# Binding the strand edge and helix of a PilZ domain

The surface covered by this minibinder runs from an exposed strand edge, across largely hydrophobic strands and loops, to a short helix. It belongs to a PilZ domain-containing protein from Pirellulaceae. All structures and binding outcomes here are computed predictions, and none comes from an assay.

Target sequence: MPSAWDEFFSETGVVTNLDPERRGKQRRIVRLKGLMAIDQPLPSIARRKYFFGVYTKDFSKDACGVVTPFQLFPEERVRLVLPTFWLELRVVRCHRETKTCFDTGFELLHRHDPHRSAFISGGNFLKV

Starting binder, 63 residues: GKYEFPIVLGPFPYTFIIDDGEDKLKKSEKQAKKIYKKAKKDPKVPEDLKELLEILFYYIFGN

Predicted structure:
Amino acid sequence: MPSAWDEFFSETGVVTNLDPERRGKQRRIVRLKGLMAIDQPLPSIARRKYFFGVYTKDFSKDACGVVTPFQLFPEERVRLVLPTFWLELRVVRCHRETKTCFDTGFELLHRHDPHRSAFISGGNFLKV
Amino acid sequence: GKYEFPIVLGPFPYTFIIDDGEDKLKKSEKQAKKIYKKAKKDPKVPEDLKELLEILFYYIFGN
């Protein structure tokens, strides 16, 4: 990991809400490591089926920010597996910060308790 | 059936094979634990990757 990631994971507090659409919705800084997979890519985009590492930035009641290693596009659906729960998310925005770090925002669709179906459902496994 | 589950964490690709057939899940767990134990001992593997592998194990094998 780059040394800048130590600073990233030490941040705490409340994210400043400058977006009028999000006025009154508090986001809290929550820095967790997780596994993400793209369940529903855009039809025009070829995506490999696998889990990749991500780092969360912040959460609110209905949204979250996540640092992803590559660009995601609005309306793509993903799953995000965290230590004690997993989420179904819809991409709403994505901004490149560096070559390998993308600030990606999501709408929370569903929250699930831990279960192996987070990893085994759909086409996440190649049948041998 | 037998399923191949690829995980890529930074520059480190890992592939887990899970057989969810009757009497096969414990064998899959044993093999996955060997991979995890090797990764845990490898000084080149970042602690972040080890943490993510622990999440995988909890979800699949820890109930």

The binder's first strand pairs with the backbone of target F51, while its second helix reaches from target K33 to F119. Each design is made from and compared with the reference, the best sequence so far. Mutations always refer to the binder.

## Strand 1 and helix 2

Problem 1. What do V8T and L9H in the strand do together with Y59E in the helix?

Solution. Predicted affinity falls sharply, and no reliable complex emerges. In the reference, binder Y59 nestles among target V81, W86, P114 and F119 and hydrogen bonds to nearby backbone. A charged glutamate probably suits this pocket poorly, though the strand mutations may also contribute.

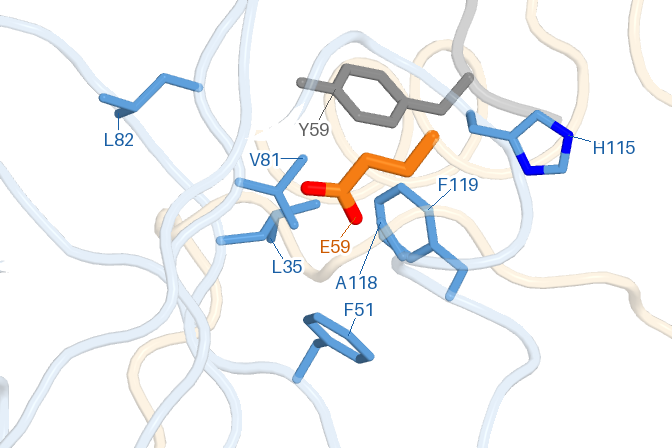
Y59E laid onto the earlier pose, with the old side chain gray, the new one orange and target residues, including V81, L82 and F119, blue. Only one of the repeated predictions is pictured each time, with dashes for its possible hydrogen bonds; the description keeps to bonds found in a majority of the models.

Problem 2. How does the strand respond to Y3I?

Solution. The mutation is predicted to be neutral and is not kept. Tyrosine only grazes target L126, whereas isoleucine rests against target I120. Lost packing on target V128 and F51 elsewhere may offset that gain.

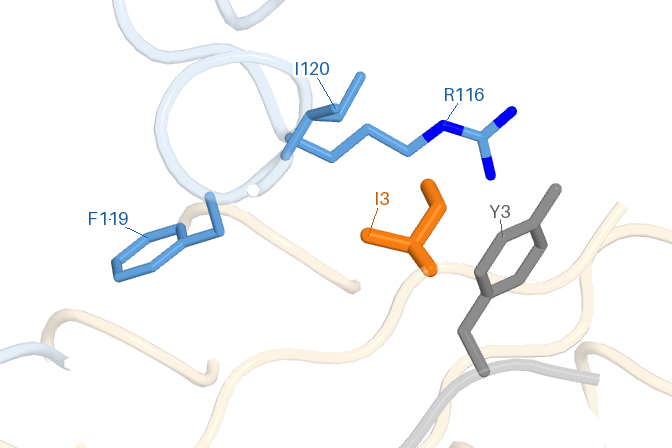
Y3I near target R116, F119 and I120, with the old binder laid onto the new pose.

Problem 3. What follows from combining L9A in the strand with L56M and I60F in the helix?

Solution. This design underperforms badly in silico. In the reference, binder L56 and I60 both touch target F119, and L9 skims target L35. The variant cannot be placed with confidence, so its contacts offer no explanation.

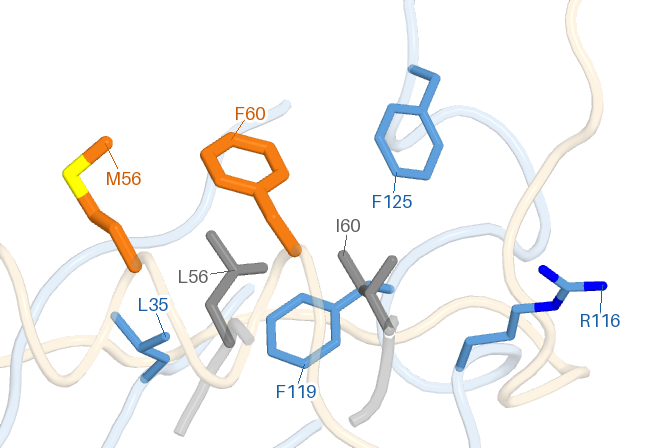
I60F and L56M laid onto the earlier pose, near target L35, R116 and F119.

Problem 4. What happens with K2I in the strand and L56F and F57L in the helix?

Solution. Predicted affinity rises greatly, and all three mutations enter the reference. Binder position 2 moves its backbone hydrogen bond from target V128 to K127, while position 57 has no stable target contact before or after. Binder F56 meets target F119 as leucine did, and an aromatic ring may fill that space better, but this design does not separate the three effects.

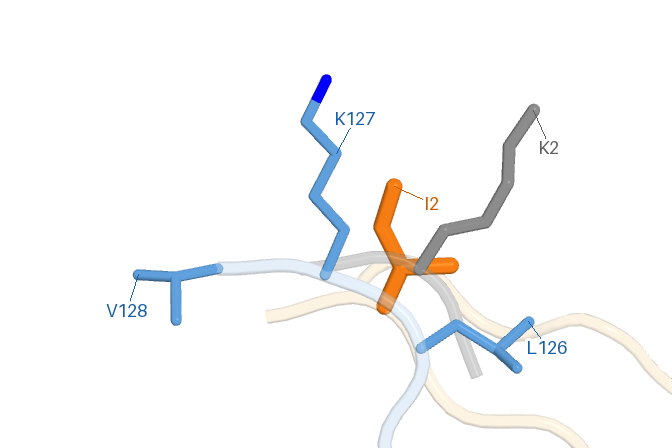
K2I beside target L126, K127 and V128.

## The surface from target K33 to F119

Problem 5. How do D48Y and L52Y in the helix fare alongside N63L at the chain's end?

Solution. They are predicted to be strongly deleterious. Binder position 48 loses its salt bridge to target K33, and position 63 leaves target H115. In a shifted pose, binder Y52 keeps target L35 but trades K33 and G34 for F119 and V128. Both the lost charge pair and the added bulk could be responsible.

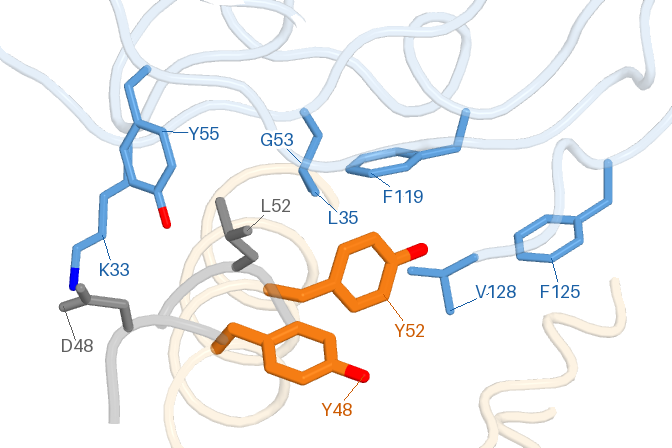
L52Y and D48Y with target K33, L35, Y55 and F119.

Problem 6. What does F56N do on the helix's contact face?

Solution. Predicted affinity decreases steeply, with no dependable pose. Binder F56 lies against target F119, and the small, polar asparagine probably cannot replace that hydrophobic surface.

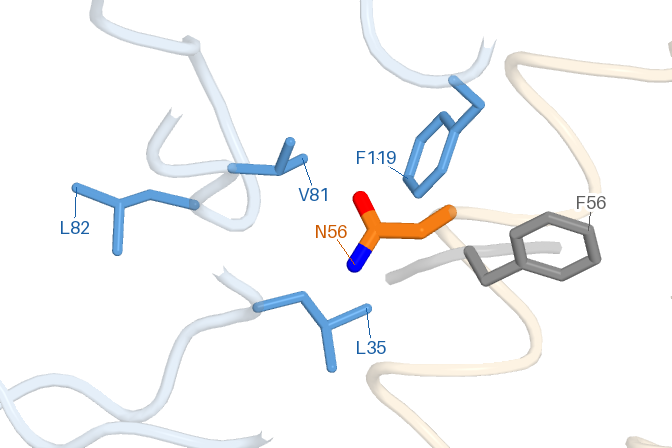
F56N with target L35, V81, L82 and F119.

Problem 7. What is the effect of E4Y in the strand?

Solution. Predicted affinity falls a long way. Glutamate only brushes target L126, while tyrosine lies against target R116, F119 and I120. These contacts do not explain the loss, a reminder that added packing need not help.

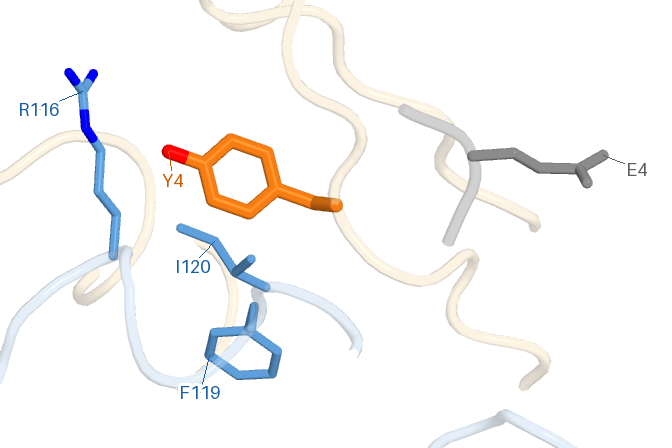
E4Y near target R116, F119 and I120, with the old binder laid onto the new pose.

Problem 8. How does Y59M, near the helix's end, compare with the reference?

Solution. It underperforms by a wide margin in silico. Methionine still reaches target V81, P114 and F119 and keeps the backbone hydrogen bond with target R116. However, packing on target W86 and hydrogen bonds to the backbone of target L82 and F85 disappear. The pocket seems to favor a ring tipped with a hydroxyl.

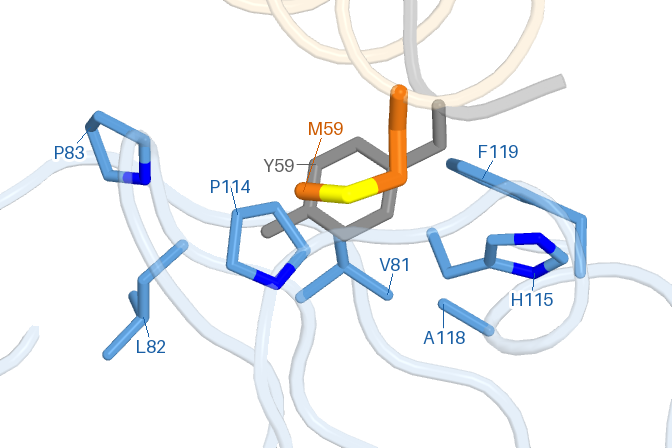
Y59M among target V81, L82, P114 and F119.

Problem 9. What happens when the strand carries F5T?

Solution. The mutation is predicted to be highly deleterious. Phenylalanine covers target F119 and I120, whereas threonine only skims target T100 and C101. The pose shifts and binder P6 loses its backbone pairing with target F51, suggesting that the ring helps hold the strand in place.

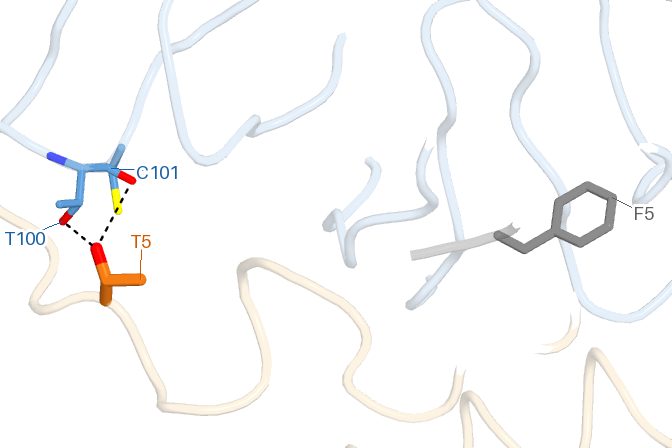
F5T near target T100 and C101, with the old binder laid onto the new pose.

Problem 10. What does adding a hydroxyl through F56Y do?

Solution. Predicted affinity decreases sharply. Tyrosine still touches target F119, but the binder shifts and its F5 leaves target F119 and I120. The hydroxyl may be hard to accommodate in these nonpolar surroundings.

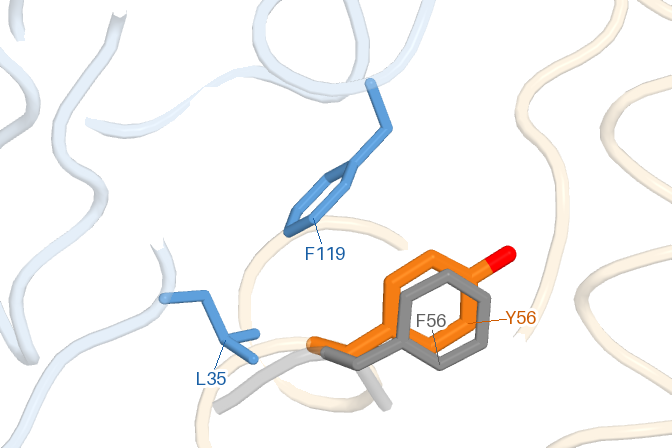
F56Y beside target L35 and F119.

## The strand's first residues and the helix's end

Problem 11. How does I2D at the start of the strand fare?

Solution. In silico, it underperforms severely. The backbone hydrogen bond with target K127 is lost, and binder Y3 and F5 come away from target I120 as the pose shifts. Binder E22 gains a salt bridge to target R116, evidently too little to compensate. Aspartate's low strand propensity is one possible cause.

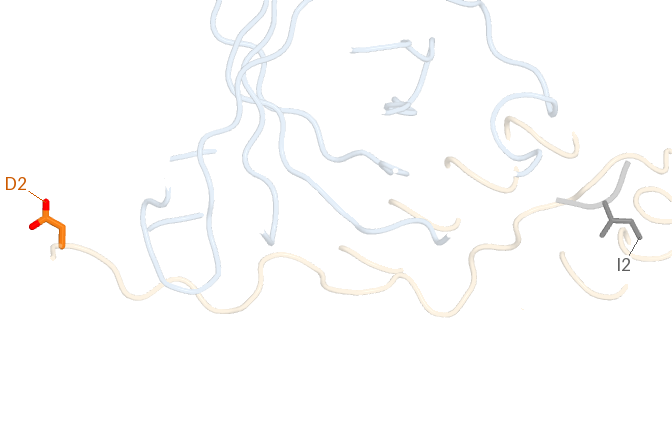
I2D with the old binder laid onto the new pose and no target residue close enough to draw.

Problem 12. What does P6F do where the two proteins' strands pair?

Solution. Predicted affinity falls steeply. Like proline, phenylalanine contacts target Y50 and pairs with the backbone of target F51. Yet the pose shifts, and binder V8 loses its own hydrogen bond to target F51. The larger side chain may disturb the strand's alignment.

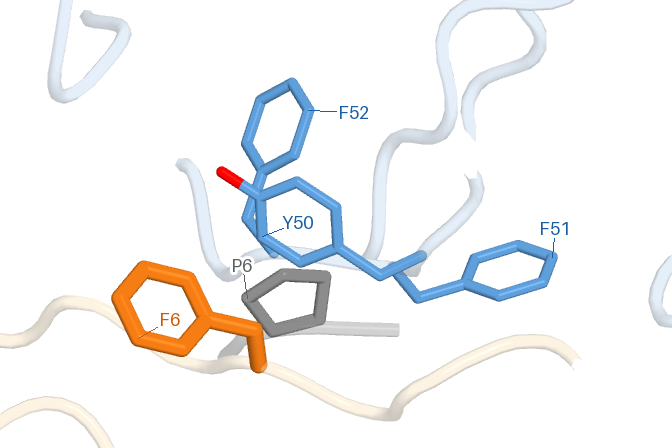
P6F near target Y50, F51 and F52, with the old binder laid onto the new pose.

Problem 13. What comes of D20L in a loop with F56W and Y59F in the helix?

Solution. The combination is predicted to be very deleterious and yields no trustworthy complex. Leucine cannot form binder D20's salt bridge to target R116, tryptophan adds bulk beside target F119, and phenylalanine lacks the hydroxyl of binder Y59. Any of these could matter.

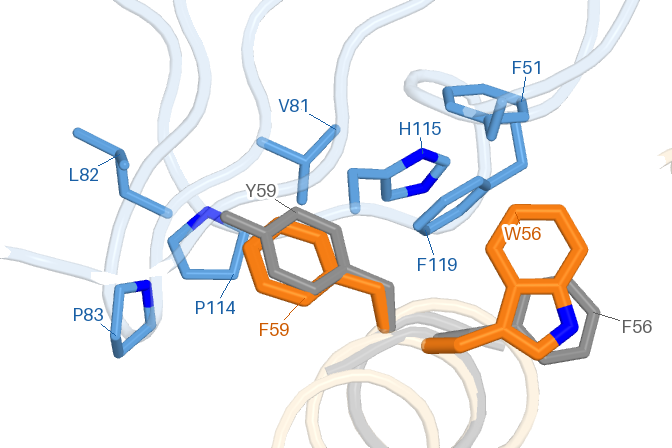
Y59F and F56W with target V81, L82, P114 and F119.

Problem 14. How do the adjacent strand mutations E4T, F5L and P6W perform?

Solution. Predicted affinity decreases greatly. Binder T4 stays peripheral, W6 retains proline's contacts with target Y50 and F51, and L5 keeps target F119 but loses I120. Binder E51 also stops packing against target K33. Reduced coverage at position 5 or bulk at position 6 may contribute.

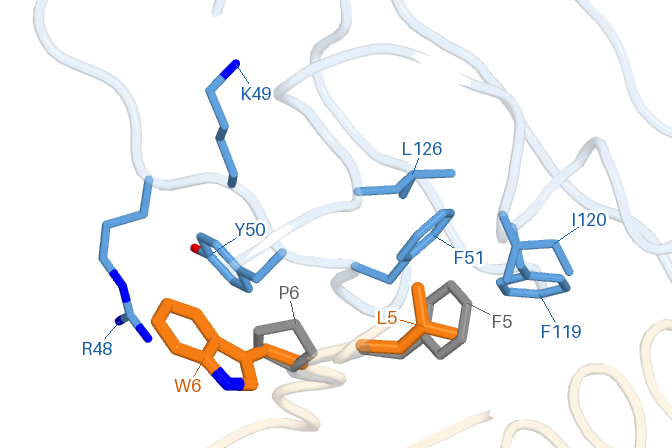
P6W and F5L with target Y50, F51, F119 and I120.

## The target's strand edge and F119

Problem 15. What is the effect of L9F, farther along the strand?

Solution. Predicted affinity increases, and this design becomes the reference. Leucine only grazes target L35, F52 and G53, whereas phenylalanine settles against target Y55. Binder V8 gains a backbone hydrogen bond with target G53, binder D48 bonds to target Y55, and binder I7 moves from target F51 to L35. The aromatic contact may help extend the strand pairing.

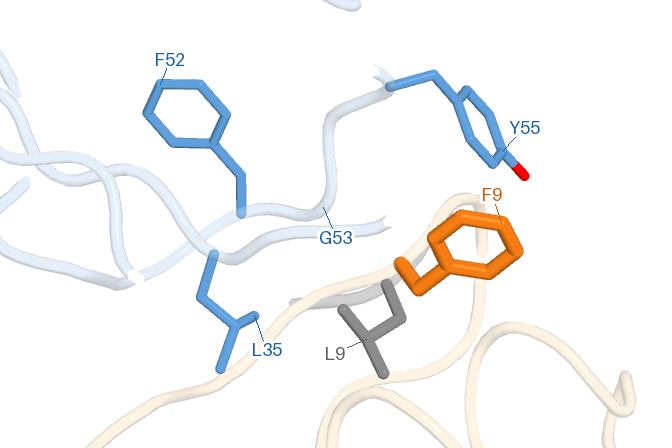
L9F with target L35, F52, G53 and Y55.

Problem 16. How does this reference respond to F5Q?

Solution. The mutation is predicted to be strongly deleterious. Packing on target F119 and I120 gives way to a backbone hydrogen bond with target W5 in a different pose. As with threonine, a polar side chain appears unable to hold the hydrophobic patch.

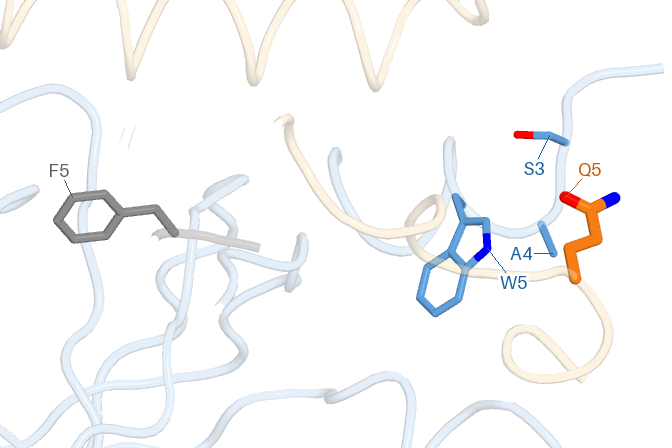
F5Q near target S3, A4 and W5, with the old binder laid onto the new pose.

Problem 17. What does F56Y do with binder F9 present?

Solution. Again, predicted affinity falls sharply. The ring stays on target F119, but the pose shifts, separating binder F5 from target F119 and binder P6 from target Y50. A similar result in both backgrounds suggests that the hydroxyl itself fits poorly.

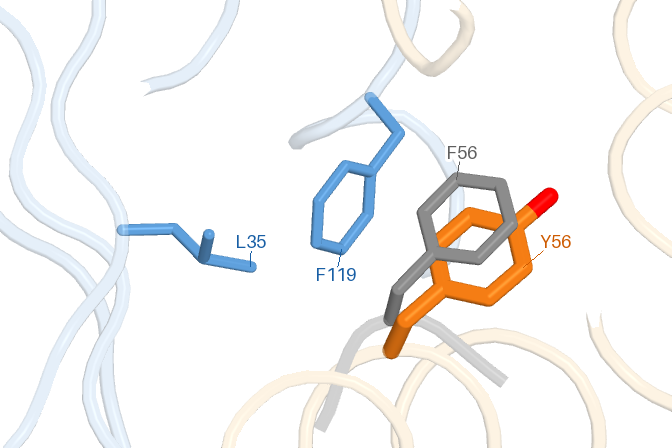
F56Y next to target L35 and F119.

Problem 18. What happens with V8I in the strand and L52I and F56L in the helix?

Solution. The design underperforms heavily in silico. Binder position 8 keeps its backbone bond with target F51 but loses the one with G53. Binder position 52 retains target L35 but leaves K33 and G34, and L56 still touches target F119. All three remain hydrophobic, so shape probably matters, though no single mutation can be blamed.

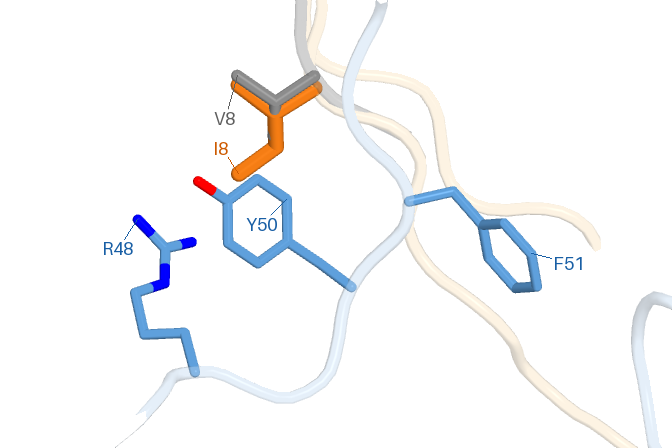
V8I beside target R48, Y50 and F51.

## The whole interface

Design 15 is the best overall. It carries K2I, L9F, L56F and F57L, and its predicted affinity is far above that of the start.

Final sequence: GIYEFPIVFGPFPYTFIIDDGEDKLKKSEKQAKKIYKKAKKDPKVPEDLKELLEIFLYYIFGN

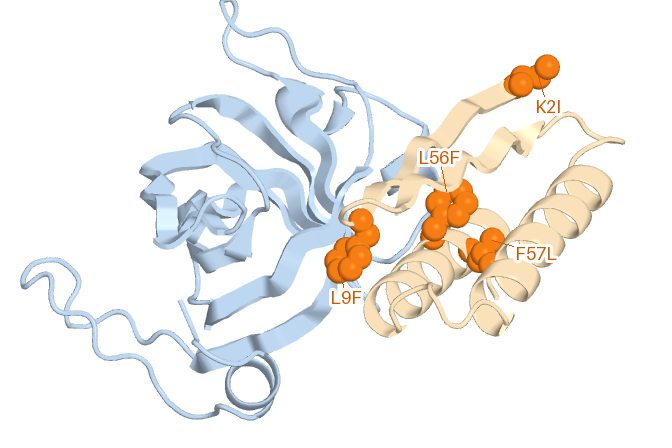
The final complex, with the target pale blue, the binder pale orange and side chains that differ from the start as orange spheres.

The predictions favor a binder that surrounds target F119 with aromatic side chains: phenylalanine at positions 5 and 56, and tyrosine at 59, where a hydroxyl can reach the target backbone. Along the strand edge, they favor binder P6 and V8 against target Y50, with F9 against target Y55. The best model also keeps acidic binder D48 and E51 paired with target K33, and binder L52 lying over target G34 and L35.

The predictions argue against polar residues at binder position 5, asparagine or tyrosine at 56, methionine at 59, aspartate at 2, and large aromatics at 4 or 6. They favor side chains that fit the hydrophobic surface while leaving the strand pairing intact.